# A helical minibinder against calmodulin

Methionine, with its long, flexible, sulfur-containing side chain, is the signature residue of the binding surfaces of calmodulin, the eukaryotic calcium sensor that was the target here.

Target sequence: MADQLTEEQIAEFKEAFSLFDKDGDGTITTKELGTVMRSLGQNPTEAELNDMINEVDADGNGTIDFPEFLTMMARKMKDTDSEEEIIEAFKVFDKDGNGFISAAELRHVMTNLGEKLTDDECDEMIREADIDGDGQINYEEFVKMMLSK

Starting binder, 92 residues long: SRRRRAAMRIGPIMHALEFLVAYEAAMARLRRGRRISPEEMARIHLKFRRFLRRVRRFARDVDDPDGLARLERRKRRQEAKYREIVREFRAQ

Co-folded model of the target and the binder:
Amino acid sequence: MADQLTEEQIAEFKEAFSLFDKDGDGTITTKELGTVMRSLGQNPTEAELNDMINEVDADGNGTIDFPEFLTMMARKMKDTDSEEEIIEAFKVFDKDGNGFISAAELRHVMTNLGEKLTDDECDEMIREADIDGDGQINYEEFVKMMLSK
Amino acid sequence: SRRRRAAMRIGPIMHALEFLVAYEAAMARLRRGRRISPEEMARIHLKFRRFLRRVRRFARDVDDPDGLARLERRKRRQEAKYREIVREFRAQ
């Protein structure tokens, strides 16, 4: 039921739903359901998507309104906070593909891609990520340690 | 512990960086006259949402007013970038 969701979750679902509500009419197409769910970190199979569509679009009109979407998410949503996603972010900077990035490389990327980190932020991140103090960041191990517990 | 507090500071930064990489790639495509697919927009949205969740968790769990002030400034700047790319996505 919708009251099993927190206000924060409902707001997040509304924001994602609204992103793909092209006409602002309070609906998304059934084609967009998977895309909206993936924007919320869900990974439904094609079969799961088809089952959900059949449950909410019995009339076959090809649209899903927000109350229907919210009800479906309350039943199907799984809490996902995956270390793999953070590891994939690090891989963007691992040019050699060897599982390591240098402290200097990370600092360089952070100063040249978008919003700069402060010197203090960079120093703190490098100090904590460079577990052995050798200037190389084993980011899989760092992410695992950061997310364990 | 000291390491756990540092990890709490780094999480939001990594998600911020992840978002910025996706944002820059999308903006580069737009400058070349290309489109942002719904799937690309979904990935950008997810990365931004994760950043926001980590900032909120930091604010709730870590007693570091200076660190929080820095994250709030970063949040405002990244919100602006996110709104920009949503506008571009809707306009195409």

Every structure was a prediction, and every binding outcome was computed from those models rather than measured. Each design was made from the best one so far, called the parent, and compared with it. Replaced residues always belonged to the binder.

## Helix 2 and the contacts around it

The first design had leucine in place of Pro38 and glutamate in place of Arg56. Pro38 had grazed the target's Phe20 and Thr35, and Arg56 had formed a salt bridge with its Glu8. When binding was modelled, the pair hurt it badly. No reliable pose emerged. Glutamate facing Glu8 probably turned attraction into repulsion, although the leucine may also have contributed.

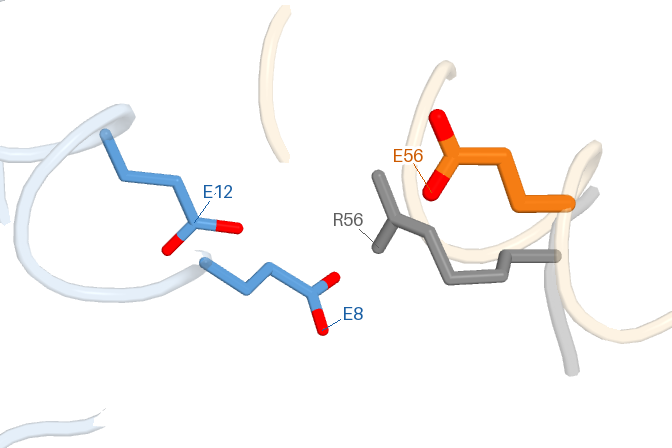
Glutamate in place of Arg56 near target Glu8 and Glu12, with the old side chain gray, the new one orange and target residues blue. Only one of the repeated predictions is pictured each time, with dashes for its possible hydrogen bonds; the text goes by what most predictions agree on, which may be fewer bonds.

Next came lysine in place of Leu20 and threonine in place of Leu46. Leu20 had rested against the target's Glu115, and Leu46 against its Ser39, Leu40 and Gly41. These replacements sharply reduced predicted affinity. The binder could not be placed with confidence. Both traded a hydrophobic side chain for a polar one, so lost packing was a plausible cause.

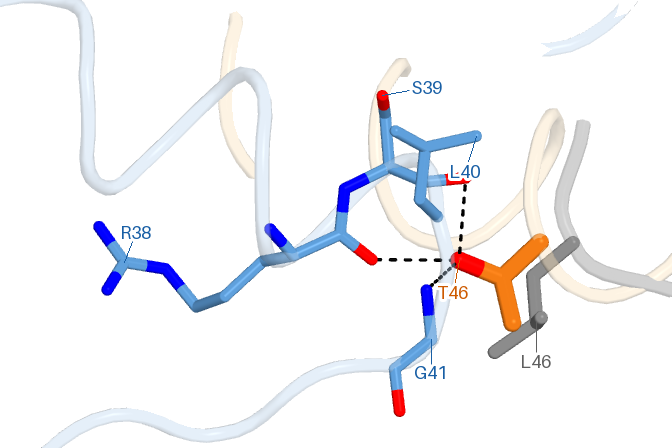
Threonine in place of Leu46, with target Arg38, Ser39, Leu40 and Gly41.

Another design had aspartate in place of His45, whose ring had nestled among the target's Glu15, Ala16, Leu19 and Ser39. Set against the parent, its computed affinity came out far behind. The pose was uncertain, but aspartate presumably filled less of this space while bringing a negative charge close to Glu15.

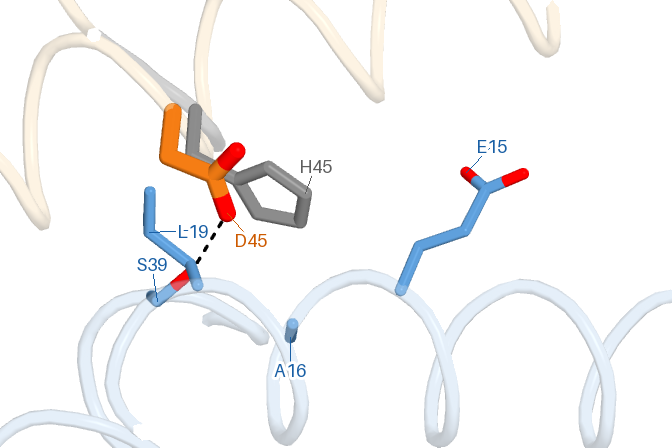
Aspartate in place of His45, with target Glu15, Ala16, Leu19 and Ser39.

## The start of helix 1

Leucine in place of Arg3 was combined with alanine in place of Leu46 on helix 2. Arg3 had leaned on the target's Met145, and Leu46 had covered its Ser39 to Gly41 stretch. The combination was unfavorable for predicted binding. It gave no dependable pose. Both designs lacking Leu46 had fallen behind, hinting that its bulk mattered, though neither changed it alone.

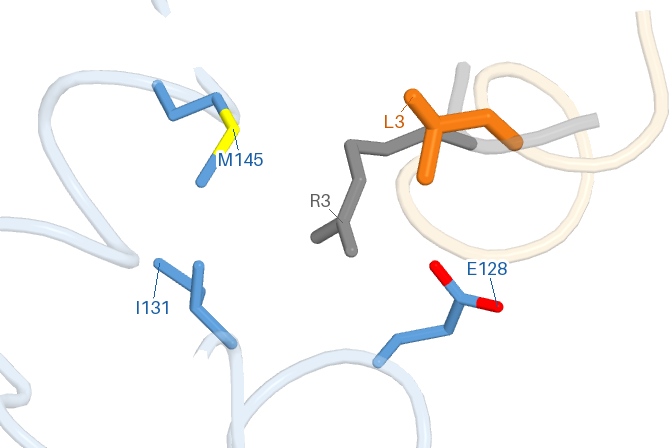
Leucine in place of Arg3, overlaid on the parent's pose, with target Glu128, Ile131 and Met145.

The next design to consider had lysine in place of Arg9, which had lain against the target's Glu124 in a salt bridge. It hurt modelled binding. Lys9 found no consistent partner, and the binder's distant Arg53 lost its bridge to target Glu12. Since the charge was unchanged, arginine's reach and broad hydrogen-bonding head probably made the difference.

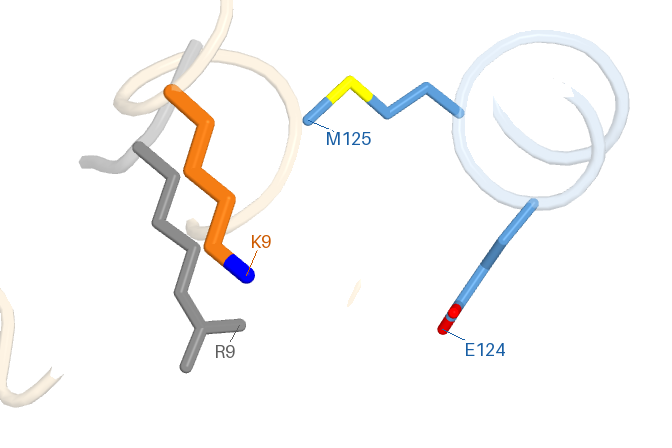
Lysine in place of Arg9, with target Glu124 and Met125.

## The surfaces around target Ser39 and Glu115

Glutamine in place of Glu39 came with phenylalanine in place of Arg90. Glu39 had hydrogen-bonded to the target's Thr35 and paired with its Arg38, while Arg90 had hydrogen-bonded to the backbone of its Ser18. In the predictions, this design appeared to compromise binding severely. Its placement was unresolved. Glutamine lacked the charge for the salt bridge and phenylalanine lacked a side-chain hydrogen-bond donor, so either could have been responsible.

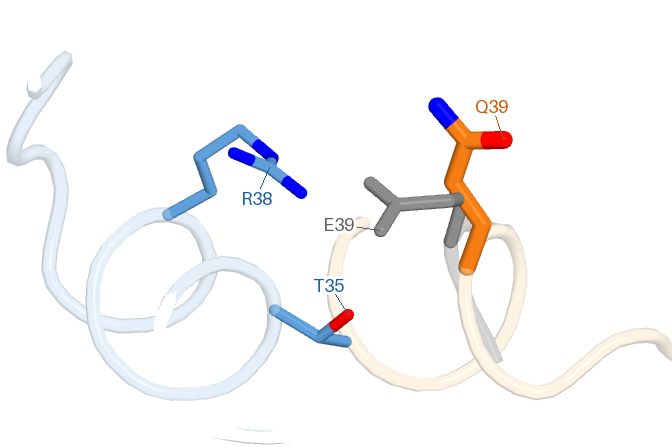
Glutamine in place of Glu39, overlaid on the parent's pose, with target Thr35 and Arg38.

The following design had asparagine in place of Ala42 and histidine in place of Arg74. Ala42 had sat against the target's Ser39. Arg74 had bridged to target Glu115 and Glu121, touched Leu117 and hydrogen-bonded to the Lys116 backbone. On evaluation, the pair greatly hurt predicted binding. No trustworthy complex resulted. Crowding by asparagine was one possible cause, and the loss of salt bridges with a shorter, mostly neutral histidine was another.

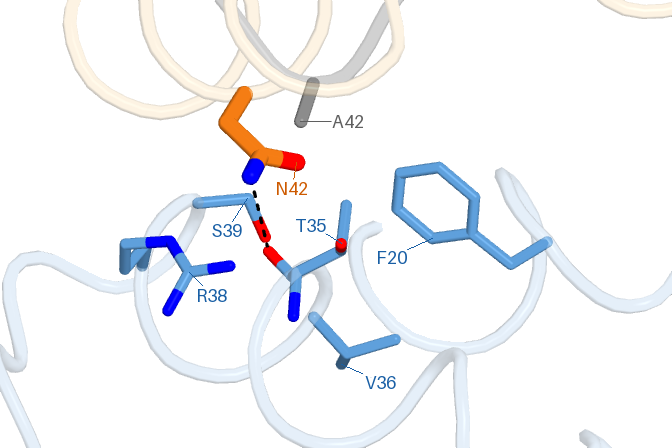
Asparagine in place of Ala42, with target Phe20, Thr35, Val36, Arg38 and Ser39.

Alanine in place of Leu20 shortened the side chain that had met the target's Glu115. This replacement reduced computed affinity. Ala20 only brushed target Leu113 and Gly114. Elsewhere, the binder's Met14 gained contact with target Phe142 and Val143, but its Ile10 left Phe142, its Glu39 stopped packing against Thr35, and its Arg53 lost the bridge to Glu12. Leucine's bulk may have helped seat the binder as a whole.

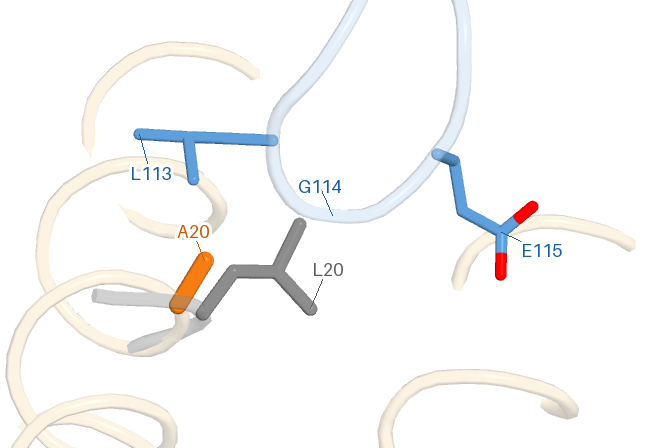
Alanine in place of Leu20, with target Leu113, Gly114 and Glu115.

Leucine in place of Ala42 enlarged the side chain lying against the target's Ser39. Its expected affinity came out far behind the parent's. The model offered no firm pose, but the helices probably approached too closely here to admit a leucine.

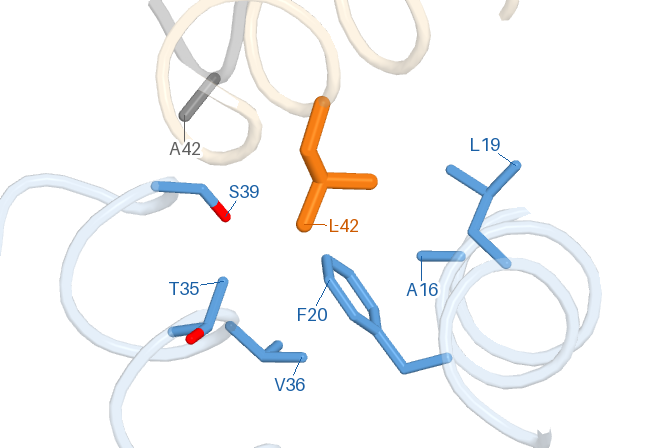
Leucine in place of Ala42, with target Ala16, Leu19, Phe20, Thr35, Val36 and Ser39.

## The middle of helix 1

Glutamine went in place of both Leu17 and Glu18. Leu17 had touched the target's Phe93 and Met110, and Glu18 its Ala89. The pair was favorable for predicted binding, and this design became the parent.

Gln17 lay against target Phe93 and Leu113, while Gln18 stayed on Ala89 and added a hydrogen bond to its backbone. The binder's Arg53 gained a bridge to target Asp81, and its Leu46 lost contact with Leu40. The new hydrogen bond and the removal of a negative charge near an acidic target may have helped, but neither glutamine was tested separately.

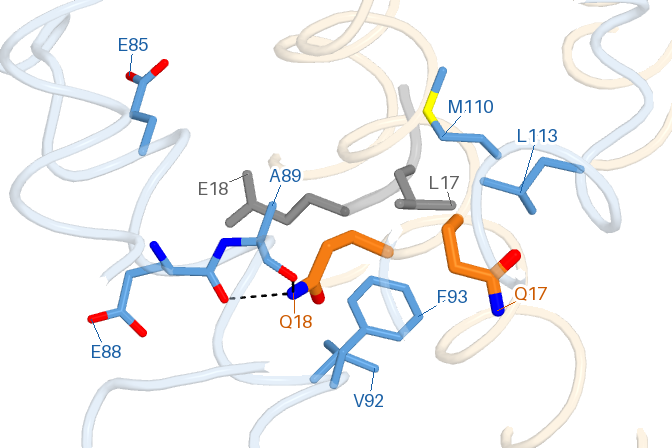
Glutamines in place of Leu17 and Glu18, with target residues including Ala89, Phe93, Met110 and Leu113.

## The start of helix 2

With both glutamines carried forward, the next design had arginine in place of Ala42, the neighbor of target Ser39. It hurt modelled binding severely. No settled pose was found. Polar, hydrophobic and charged replacements had now all fared poorly here, which pointed to size as the shared problem.

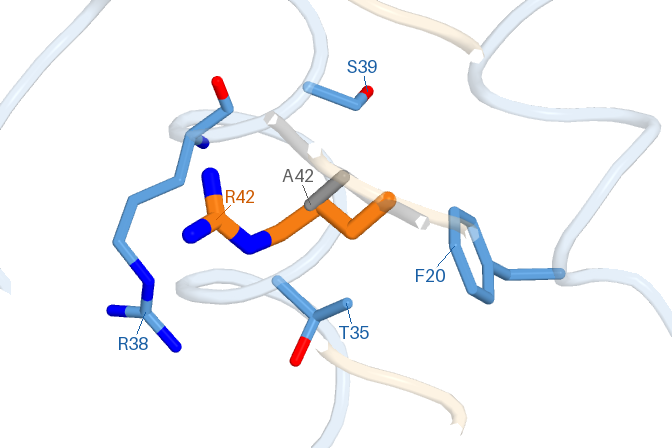
Arginine in place of Ala42, with target Phe20, Thr35, Arg38 and Ser39.

Threonine in place of Pro38 was then paired with leucine in place of Ala42. The proline had lightly touched target Phe20 and Thr35, and the alanine had abutted Ser39. As computed, the pair appeared to weaken binding greatly. The binder's position was again uncertain. Leu42 alone had been very costly in the earlier parent and could account for this, leaving the threonine's effect unknown.

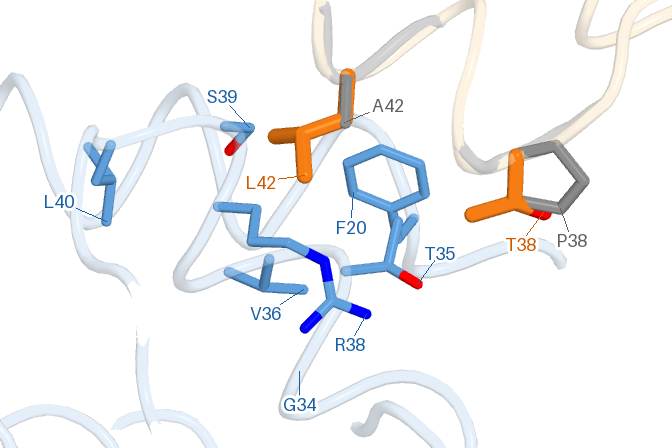
Leucine in place of Ala42 and threonine in place of Pro38, overlaid on the parent's pose, with target residues including Phe20, Thr35 and Ser39.

## The pocket at target Met125

Another design had tryptophan in place of Ile10, which had contacted the target's Met125 and Phe142. When binding was modelled, the replacement helped, and this design became the parent.

Trp10 kept those contacts, reached target Leu106 and hydrogen-bonded to the Met125 backbone, although the binder's Arg53 lost its bridge to target Asp81. The indole ring probably filled the hydrophobic pocket more completely, while its NH supplied a donor that isoleucine's side chain lacked.

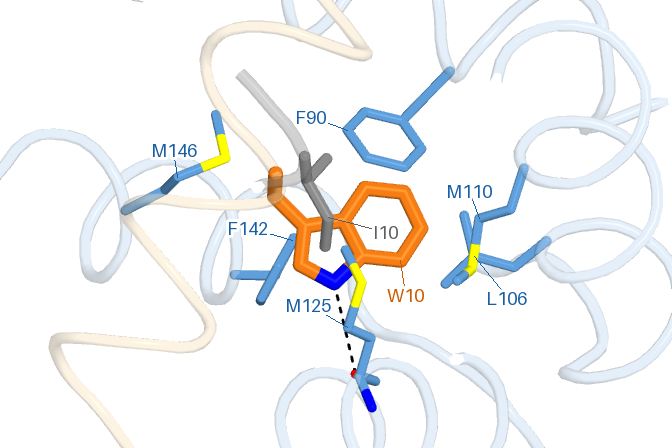
Tryptophan in place of Ile10, with target Phe90, Leu106, Met110, Met125, Phe142 and Met146.

## Along the target's first helix

On the parent carrying Trp10, aspartate went in place of Pro38, which by then rested on the target's Phe20. The replacement was about neutral for predicted affinity, and the parent stayed. Asp38 kept the Phe20 contact and formed a salt bridge with target Lys22, but also lay near Glu32, so attraction and repulsion may have cancelled. The binder's Gln18 and Arg50 gained contacts with target Val92 and Glu85, respectively, its Arg57 bridged to Asp81, and its Arg70 lost a bridge to Glu121.

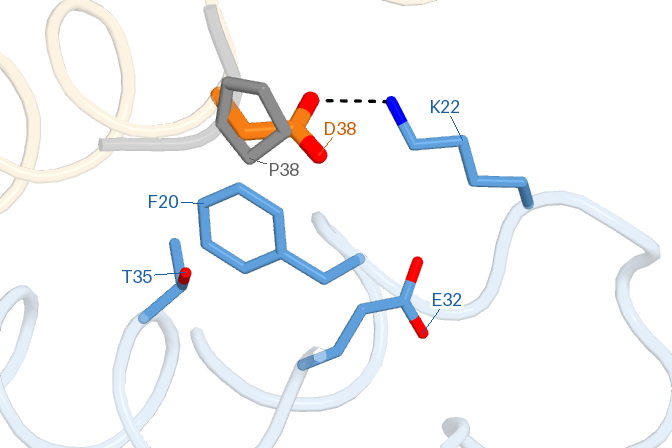
Aspartate in place of Pro38, with target Phe20, Lys22, Glu32 and Thr35.

Methionine in place of Ile13 came with arginine in place of Met41. Ile13 had pressed against the target's Met125, and Met41 against its Leu19. Compared with the parent, the design's computed affinity came out far behind. No pose could be trusted. A charge against hydrophobic Leu19 was a plausible cause, though the effect of Met13 could not be separated.

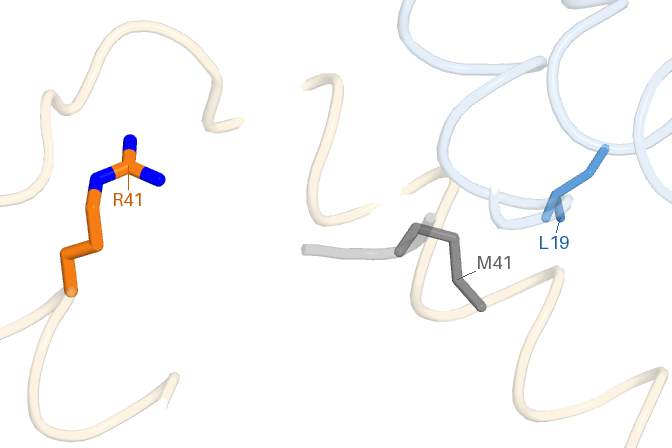
Arginine in place of Met41, overlaid on the parent's pose, with target Leu19.

Aspartate in place of Pro38 returned alongside methionine in place of Arg49. Pro38 had touched target Phe20, while Arg49 had bridged to Glu12, leaned on Leu40 and hydrogen-bonded to its backbone. The combination was favorable for predicted binding, and both replacements were kept.

Asp38 again met target Phe20 and Lys22, close to Glu32, and Met49 lay along Glu12. The binder's Ala6 and Trp10 gained contact with target Met145, its Met14 moved from Phe90 to Phe142, and its Ala7 left Met146. Because Asp38 alone had been neutral, the gain seemed to come from Met49, at least in that company. The local contacts did not explain why giving up a salt bridge helped.

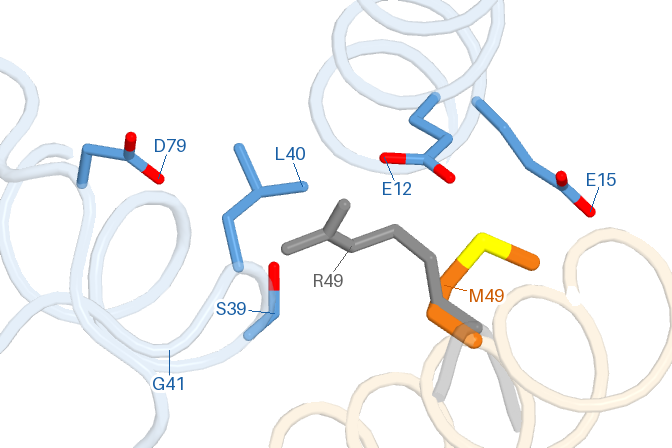
Methionine in place of Arg49, with target residues including Glu12, Glu15 and Leu40.

## The whole interface

The best design carried Trp10, Gln17, Gln18, Asp38 and Met49, and its predicted binding was far better than that of the starting binder.

Final sequence: SRRRRAAMRWGPIMHAQQFLVAYEAAMARLRRGRRISDEEMARIHLKFMRFLRRVRRFARDVDDPDGLARLERRKRRQEAKYREIVREFRAQ

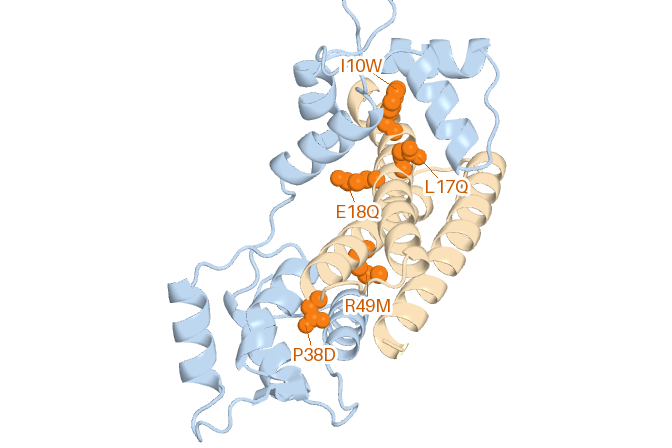
The final complex, with calmodulin pale blue, the binder pale orange and the side chains that differ from the start as orange spheres.

On helix 1, the predictions favored a large aromatic anchor at position 10, enclosed by target Ile101, Leu106, Met125, Ile126, Ile137, Phe142 and Met145, with the binder's hydrophobic Ile13 and Met14 alongside. They also preferred arginine to lysine at 9, leucine to alanine at 20, and glutamines as a pair at 17 and 18.

On helix 2, they favored a small residue at 42 and histidine over aspartate at 45. Position 38 tolerated aspartate, and with it methionine was preferred to arginine at 49. Evidence from paired replacements, which was less certain, supported keeping hydrophobic Met41 and Leu46, along with Glu39, Arg56 and helix 3's Arg74, each facing an opposite charge on the target.

The changes to avoid, according to the predictions, were added bulk at 42, an acid at 45 and shorter side chains at 9 or 20, and probably also a charge at 41 or an acid at 56.